Designing a minibinder for a Bacillus DUF2513 protein

The site on this target, a DUF2513 domain-containing protein from Bacillus, is a mostly helical surface where oily side chains lie among charged and polar ones. A binder must cover the former without stranding the latter away from water or a partner. All binding outcomes here are predictions drawn from computed structures of the complex, not measurements.

Target sequence: MDIIRKILIKLEEDESPAHWKSLNIEGVDDTLVSYHIKILYEAGMIEGKDKQLDQYFWWEARNLTNQGHDLLDSLRNDTVYKKMKQHLGEKISQVPLSEILNLGTKLTNQWLTNIFG

Starting binder, 93 residues: NSLSKKEKRKRYLKILKKLLKVLDEIVKEAVKIFKGFSEKDLKILFEILIDFAMRVIARRNNDGILSKKLLKEMQRILKKRAIKDVEEIFANQ

Backbone model:
Amino acid sequence: MDIIRKILIKLEEDESPAHWKSLNIEGVDDTLVSYHIKILYEAGMIEGKDKQLDQYFWWEARNLTNQGHDLLDSLRNDTVYKKMKQHLGEKISQVPLSEILNLGTKLTNQWLTNIFG
Amino acid sequence: NSLSKKEKRKRYLKILKKLLKVLDEIVKEAVKIFKGFSEKDLKILFEILIDFAMRVIARRNNDGILSKKLLKEMQRILKKRAIKDVEEIFANQ
């Protein structure tokens, strides 16, 4: 979650949202950054692209989607984010983050259908 | 908005019932997926997931199908239901 929050903040702050860009996060391995870009793209939170480097797993990001902005806004809630960091932060590295995002997306999509659709 | 206050309340309750049904299923799924999570961890997880989902709903509720007051009431009820669902699952273990 902390890596996800940092990626979303970097993309929100980026003044060139139309360009594909590599992201660097201090203290985080580049492969792990690329993995998080991949799962955020697959969850519909960002526009992401596999750079297709033959020898390297490398992903670029372009911009937040509307859902990505909503995720970032939720993670900015200091009370909820602090609770998550305190209780889940030790366990998030041991849990497939993609499953949390998939569950959240599933809940959201099913609720949207029942309200608007 | 051509609906009366009574008709809007009836629509709201019908929608809420459907959302609660979905939520119950998702909570059961989450307990199976996240077996390493404590009861407390799952309650926190659902606070986050519900906050996210409600932000998406509020954004799309552009035409005001649900008032801001009803959205806040809905969010409170959904959070309480998720907590109850988690507690019941752990009580039956």
């Amino acid at each position: 979650m902390d890596i996800i929050r940092k990626i979303l903040i970097k993309l929100e702050e980026d003044e060139s949202p139309a360009h594909w860009k590599s992201l660097n996060i201090e203290g985080v391995d580049d492969t792990l950054v690329s993995y998080h870009i991949k799962i955020l793209y697959e969850a519909g939170m960002i526009e992401g692209k596999d750079k297709q480097l033959d020898q390297y797993f490398w992903w670029e990001a372009r911009n937040l989607t509307n859902q990505g902005h909503d995720l970032l806004d939720s993670l900015r809630n200091d009370t909820v984010y602090k609770k998550m960091k305190q209780h889940l932060g030790e366990k998030i590295s041991q849990v497939p983050l993609s499953e949390i995002l998939n569950l959240g997306t599933k809940l959201t999509n099913q609720w949207l259908t029942n309200i608007f659709g | 908005n051509s609906l009366s206050k009574k008709e809007k309340r009836k629509r709201y309750l019908k929608i809420l019932k459907k959302l609660l049904k979905v939520l119950d299923e998702i909570v059961k799924e989450a307990v199976k997926i996240f077996k390493g999570f404590s009861e407390k961890d799952l309650k926190i997880l659902f606070e986050i997931l519900i906050d996210f989902a409600m932000r998406v709903i509020a954004r799309r509720n552009n035409d005001g199908i649900l008032s801001k007051k009803l959205l806040k009431e809905m969010q409170r009820i959904l959070k309480k239901r998720a907590i109850k669902d988690v507690e019941e699952i752990f009580a039956n273990q």

Edits are always to the binder. Each variant is built on the reference, the best design so far, which begins as the starting binder.

1. Q: In helix 2, Asp41 pairs with target Lys91, Phe52 touches target Met45, Asp70 and Leu71, and Ile57 meets target Trp111, Ile115 and Phe116. How does the Asp41Val, Phe52Val, Ile57Phe variant compare in predicted affinity? A: It falls far short of the reference. No reliable pose emerges, so the lost charge, smaller residue 52 and bulkier residue 57 all remain suspects.

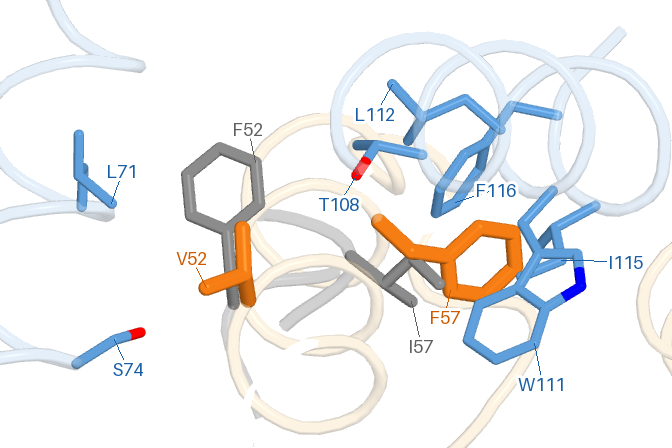
Ile57Phe and Phe52Val overlaid on the reference pose, with old side chains gray, new ones orange and target residues, including Leu71 and Trp111, blue. In every panel, a dashed line is a polar contact in that particular model; the text counts only contacts that most of the models share.

2. Q: Ile33 in helix 1 touches target Glu99, and Arg55 in helix 2 hydrogen-bonds to target Ser74. What do Ile33Thr and Arg55Lys do to the interaction? A: Nothing notable; it is predicted to hold, and the reference stays. Thr33 keeps its contact while Lys55 only grazes the target, suggesting that the hydrogen bond is dispensable here.

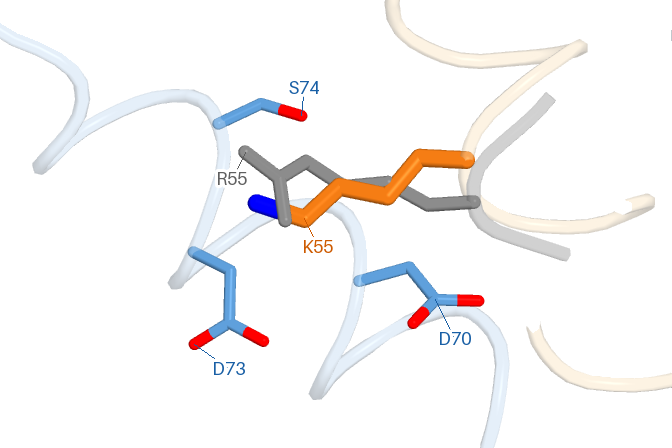
Arg55Lys beside target Asp70, Asp73 and Ser74.

3. Q: Leu19 in helix 1 rests on target Trp111 and Ile115, loop residue Phe34 on target Val95, Glu99, Ile100 and Leu103, and Phe52 by target Leu71. Do Leu19Val, Phe34Val and Phe52Met send binding up, down or flat? A: Flat, by prediction, so none is kept. Val19 preserves its contacts, Val34 retains only Val95, and Met52 reaches target Val80 and Met84. Hydrophobic repacking may offset the losses.

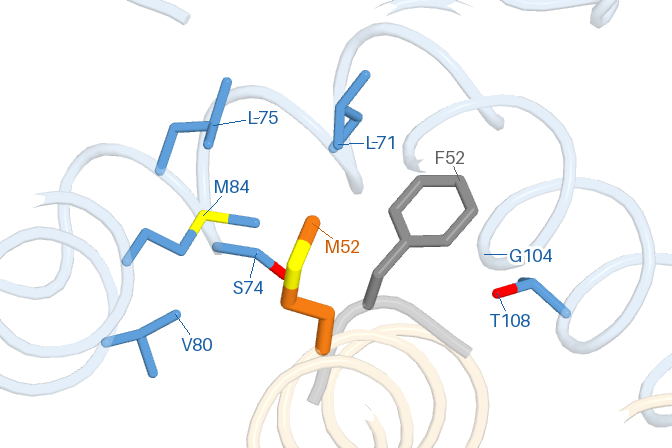
Phe52Met among target Leu71, Val80 and Met84.

4. Q: Phe52 adjoins target Leu71, Arg60 in helix 2 lies against target Leu112 and Phe116, and loop residue Ile65 also touches Phe116. What is the verdict on Phe52Tyr, Arg60Glu and Ile65Met? A: Indifferent: no real predicted change, and the reference stands. Tyr52 contacts target Asp70, Leu71 and Thr108, Glu60 keeps both neighbors, and Met65 adds target Ile115. Tyrosine probably fills much the same space as phenylalanine.

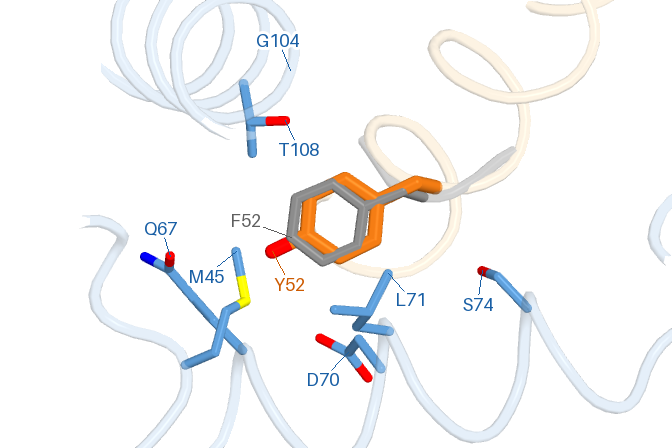
Phe52Tyr near target Asp70, Leu71 and Thr108.

5. Q: Lys10 in helix 1 has no steady target contact, Ile48 in helix 2 touches target Val80 and Met84, and Arg60 meets target Leu112 and Phe116. Would Lys10Glu, Ile48Phe and Arg60Glu hurt the binder's grip? A: No, they greatly improve the predicted grip, and all three enter the reference. Phe48 additionally reaches target Met1, Leu71, Ser74 and Leu75, and binder Asp51 gains a hydrogen bond to Ser74. Neither glutamate changes contacts, so the ring filling a largely hydrophobic hollow is the likeliest explanation, though it is not tested alone.

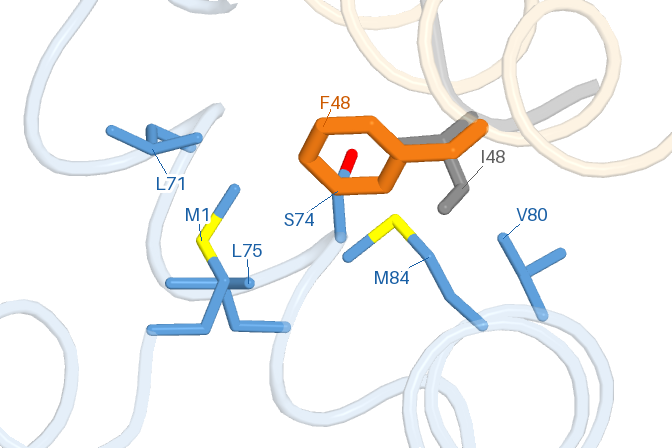
Ile48Phe among target Met1, Leu71, Leu75, Val80 and Met84.

6. Q: Arg59 in helix 2 forms a salt bridge with target Asp70, and loop residue Asn61 touches target Phe116. Do Arg59Val and Asn61Val make the binder stick better? A: No, predicted binding is much worse. Val61 still meets Phe116, but Val59 hardly reaches Asp70, and binder Phe48 loses target Leu71 and Ser74. The missing charge pair is a plausible cause.

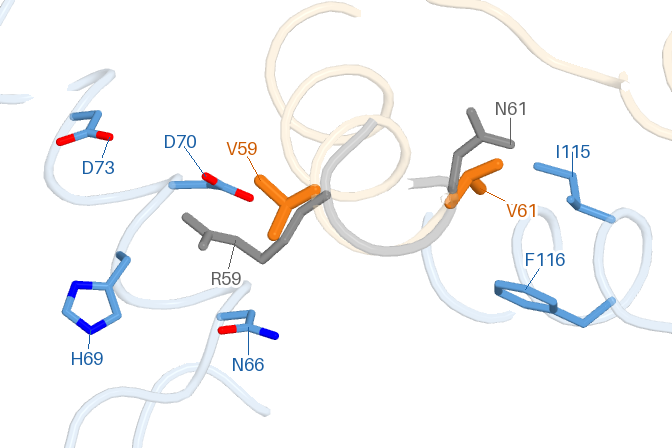
Arg59Val and Asn61Val with target Asp70 and Phe116.

7. Q: Leu19 touches target Trp111 and Ile115, while Phe48 occupies the hollow by target Leu75. How does the Leu19Ala, Phe48Ile variant compare in affinity? A: It is predicted to fall short of the reference. Ala19 loses Ile115, and Ile48 retains only target Val80 and Met84. Both edits remove nonpolar surface, so either could contribute.

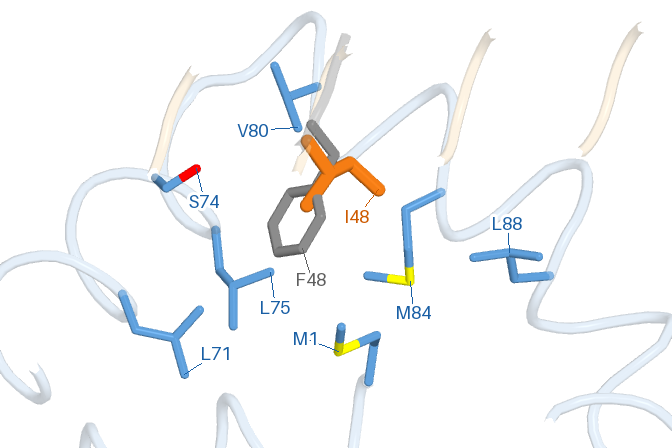
Phe48Ile among target Leu71, Leu75, Val80 and Met84.

8. Q: Phe34 now touches target Val95, Glu99 and Ile100, and Leu49 in helix 2 touches target Leu103. What do Phe34Leu and Leu49Phe do to the interaction? A: They tighten the modelled interaction, and both join the reference. Leu34 moves to Leu103, while Phe49 spans target Ile100, Leu103 and Gly104. A ring may fit well here because glycine leaves room, although the two edits cannot be separated.

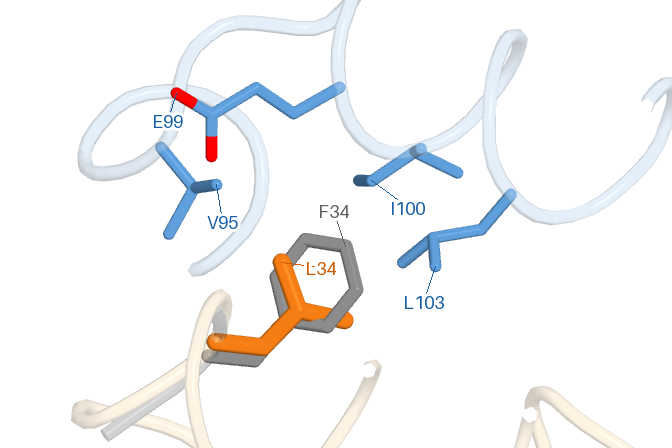
Phe34Leu near target Val95, Glu99, Ile100 and Leu103.

9. Q: In helix 1, Leu19 meets target Trp111 and Ile115, and Ile26 meets target Lys106 and Leu107. Is binding up, down or flat with Leu19Asn and Ile26Thr? A: Down, by prediction. Asn19 hydrogen-bonds to target Asn114 but loses Ile115, and Thr26 loses Lys106. The new bond apparently cannot repay the lost hydrophobic contact.

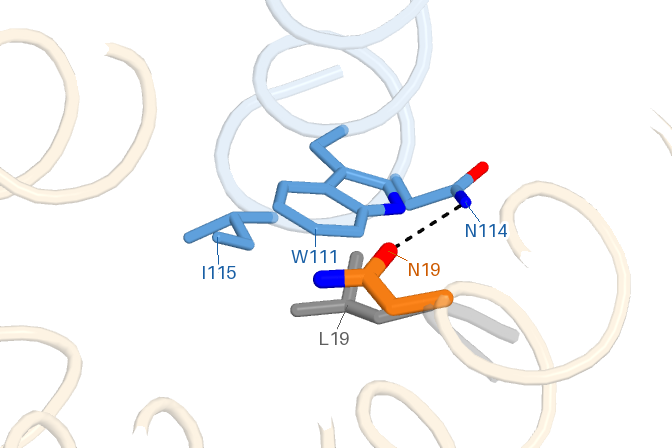
Leu19Asn beside target Trp111, Asn114 and Ile115.

10. Q: Leu19 rests on target Trp111 and Ile115, Leu45 in helix 2 on target Leu88, and Ile65 on target Phe116. What is the verdict on Leu19Met, Leu45Lys and Ile65Thr? A: Unfavorable: much weaker predicted binding. There is no dependable pose to inspect. Burying a charge against Leu88 could be costly, but that is conjecture.

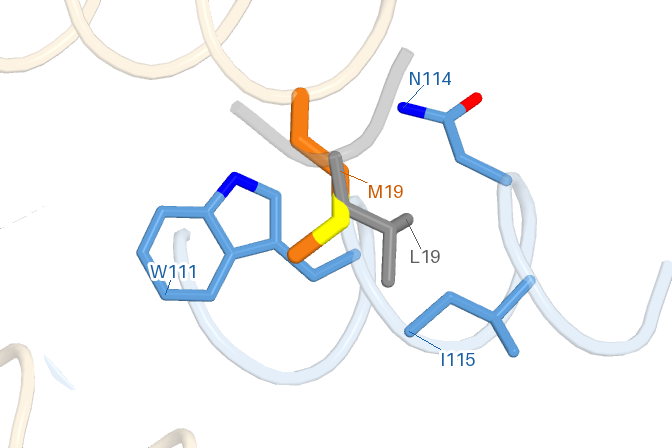
Leu19Met beside target Trp111, Asn114 and Ile115.

11. Q: Phe49 covers target Ile100, Leu103 and Gly104, and Val56 in helix 2 meets target Gln67, Asp70, Thr108 and Leu112. Would Phe49Leu and Val56Thr hurt the grip? A: Yes, they are expected to weaken it. Leu49 only brushes the target. Thr56 hydrogen-bonds to Asp70, but binder Asp51 loses its bonds to target Ser74 and Asn77. This supports a role for the ring at 49 without isolating it.

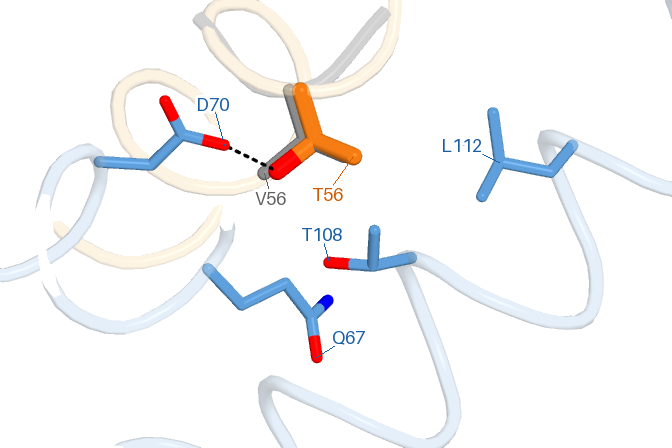
Val56Thr among target Gln67, Asp70, Thr108 and Leu112.

12. Q: Asp41 touches target Leu88 and pairs with target Lys91, while Ile44, a turn along helix 2, meets target Lys83, Met84 and His87. Do Asp41Trp and Ile44Asp make the binder stick better? A: No, they make computed binding worse. Trp41 lies against His87 and Leu88, and Asp44 keeps only Lys83. Losing both a salt bridge and nonpolar packing probably outweighs the added ring.

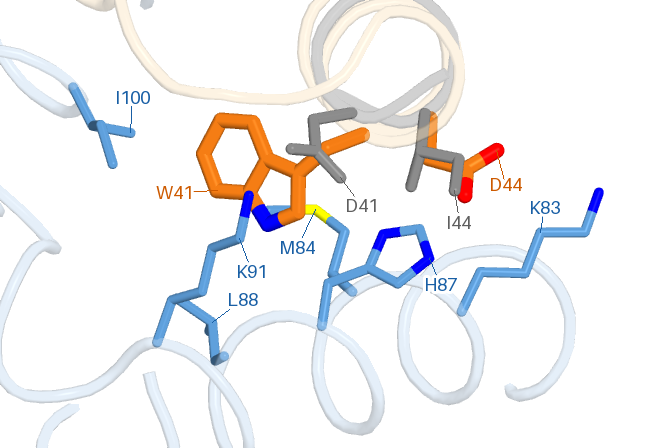
Ile44Asp and Asp41Trp near target Lys83, His87, Leu88 and Lys91.

13. Q: Ala30 in helix 1 touches target Leu103, Ile44 meets target Lys83, Met84 and His87, and Phe52 nestles among target Met45, Gln67, Asp70, Leu71 and Thr108. How does the Ala30Gly, Ile44Leu, Phe52Ala variant compare? A: Its predicted affinity falls far below the reference's. Gly30 and Ala52 scarcely reach the target, and Leu44 keeps only His87. Removing the ring probably leaves a gap, and glycine may also destabilize the helix.

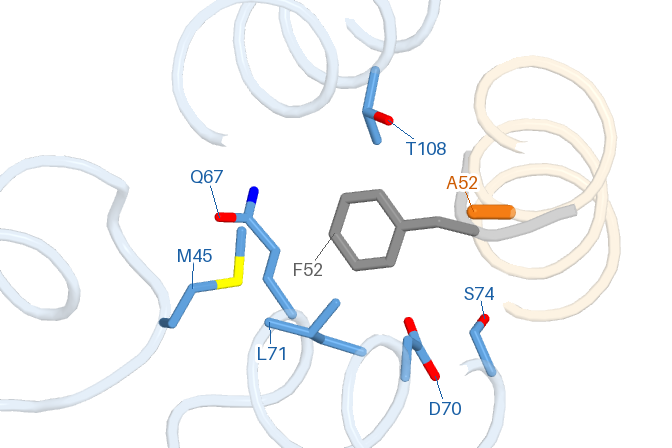
Phe52Ala among target Met45, Asp70, Leu71 and Thr108.

14. Q: Asp41 and Arg59 pair with target Lys91 and Asp70, respectively, and Glu60 touches target Leu112 and Phe116. What do Asp41Tyr, Arg59Ser and Glu60Leu do to the interaction? A: They are predicted to loosen it greatly. Tyr41 and Leu60 keep their neighbors, while Ser59 only skims target Ala43 and Met45. Both salt bridges disappear, which may explain the drop.

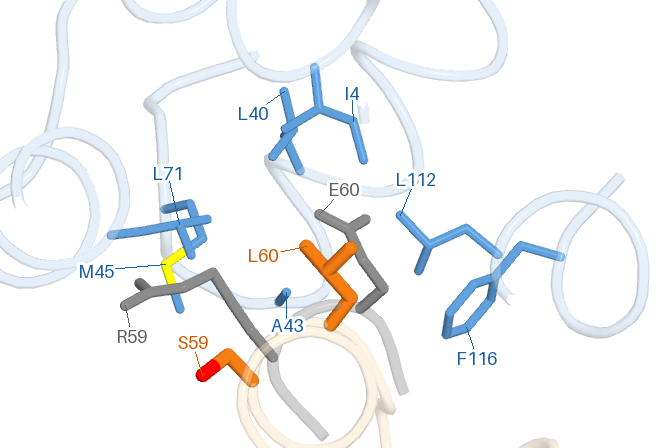
Glu60Leu and Arg59Ser near target Ala43, Met45, Leu112 and Phe116, with the reference overlaid on the variant's pose.

15. Q: Loop residue Gly36 grazes target Lys91, and Phe52 fills the space around target Met45, Leu71 and Thr108. Up, down or flat for Gly36Pro with Phe52Val? A: Sharply down in predicted binding. Pro36 gains target Gln94 and Val95, but Val52 retains only Leu71, and binder Asp51 loses its hydrogen bonds. A small residue at 52 again looks costly, though proline could also strain the loop.

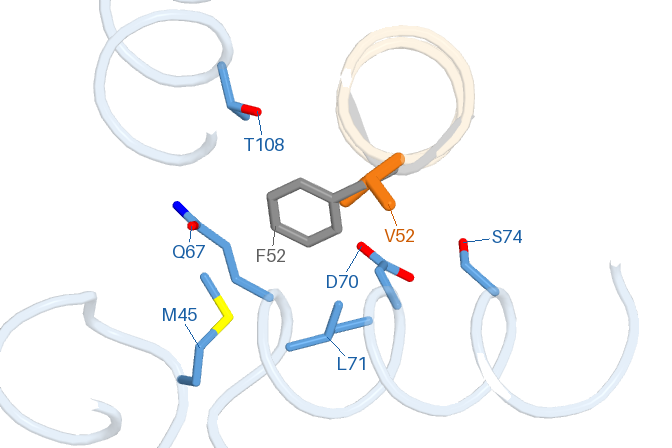
Phe52Val among target Met45, Leu71, Ser74 and Thr108.

16. Q: Lys18 in helix 1 touches target Asn114, and Glu60 lies on target Leu112 and Phe116. What is the verdict on Lys18Leu and Glu60Lys? A: Indifferent: predicted binding is about the same, and neither is kept. The contacts persist, suggesting that the sign of the charge at 60 matters little.

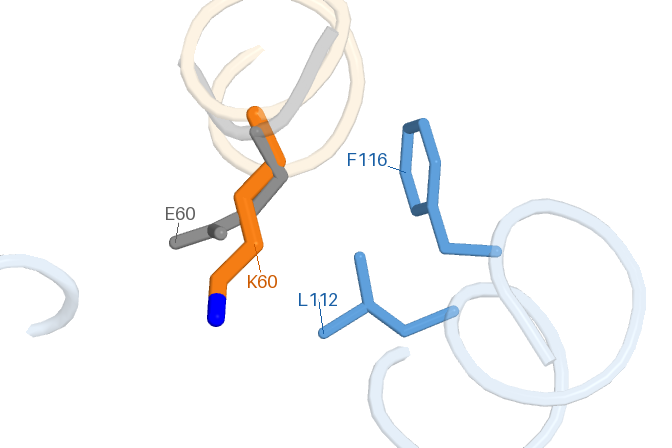
Glu60Lys against target Leu112 and Phe116.

17. Q: Arg55 touches target Asp70 and Asp73 and hydrogen-bonds to target Ser74, while Glu60 meets target Leu112 and Phe116. Would Arg55Tyr and Glu60Leu hurt the grip? A: Yes, predicted binding weakens greatly. With no trustworthy pose, contacts cannot explain why. Tyrosine may suit this acidic patch less than arginine or lysine does, but Leu60 could also be responsible.

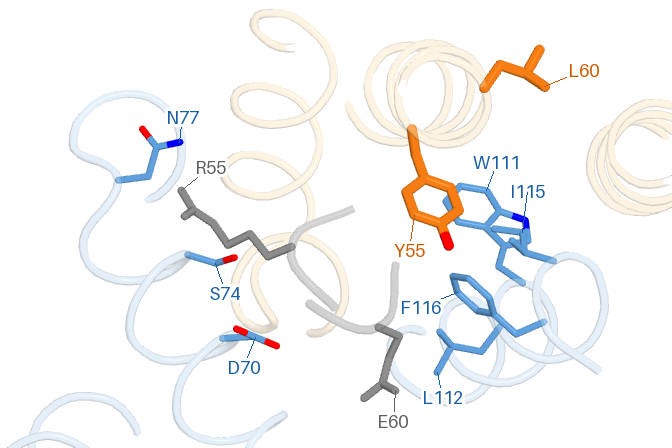
Arg55Tyr and Glu60Leu overlaid on the reference pose, near target Asp70, Ser74, Leu112 and Phe116.

The best design overall is variant 8, predicted to bind far better than the start. It carries Lys10Glu, Phe34Leu, Ile48Phe, Leu49Phe and Arg60Glu.

Final sequence: NSLSKKEKRERYLKILKKLLKVLDEIVKEAVKILKGFSEKDLKILFEFFIDFAMRVIARENNDGILSKKLLKEMQRILKKRAIKDVEEIFANQ

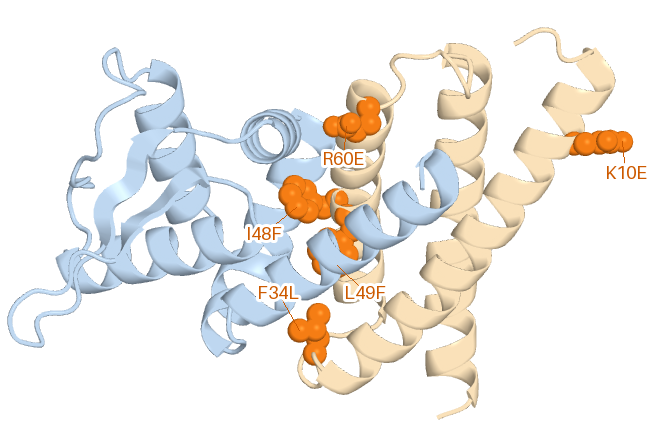
The final complex, with the target pale blue, the binder pale orange and side chains that differ from the start as orange spheres.

The predictions favor large hydrophobic side chains in the middle of binder helix 2: phenylalanine at 48 toward target Leu75 and Met84, phenylalanine at 49 over target Leu103 and Gly104, and bulk at 52, where tyrosine and methionine appear tolerated in place of phenylalanine in the starting design. Around this core they favor nonpolar residues at binder positions 19, 26, 44, 45, 56 and 57, with Asp41 and Arg59 pairing with target Lys91 and Asp70, and a positive side chain at 55. Binder position 60 accepts either charge.

The predictions disfavor variants that shrink 48, 49 or 52 to short aliphatic side chains, break the salt bridges at 41 or 59, or trade hydrophobic packing for polar groups, even when a hydrogen bond results. Because every variant combines edits, each of these preferences is an inference.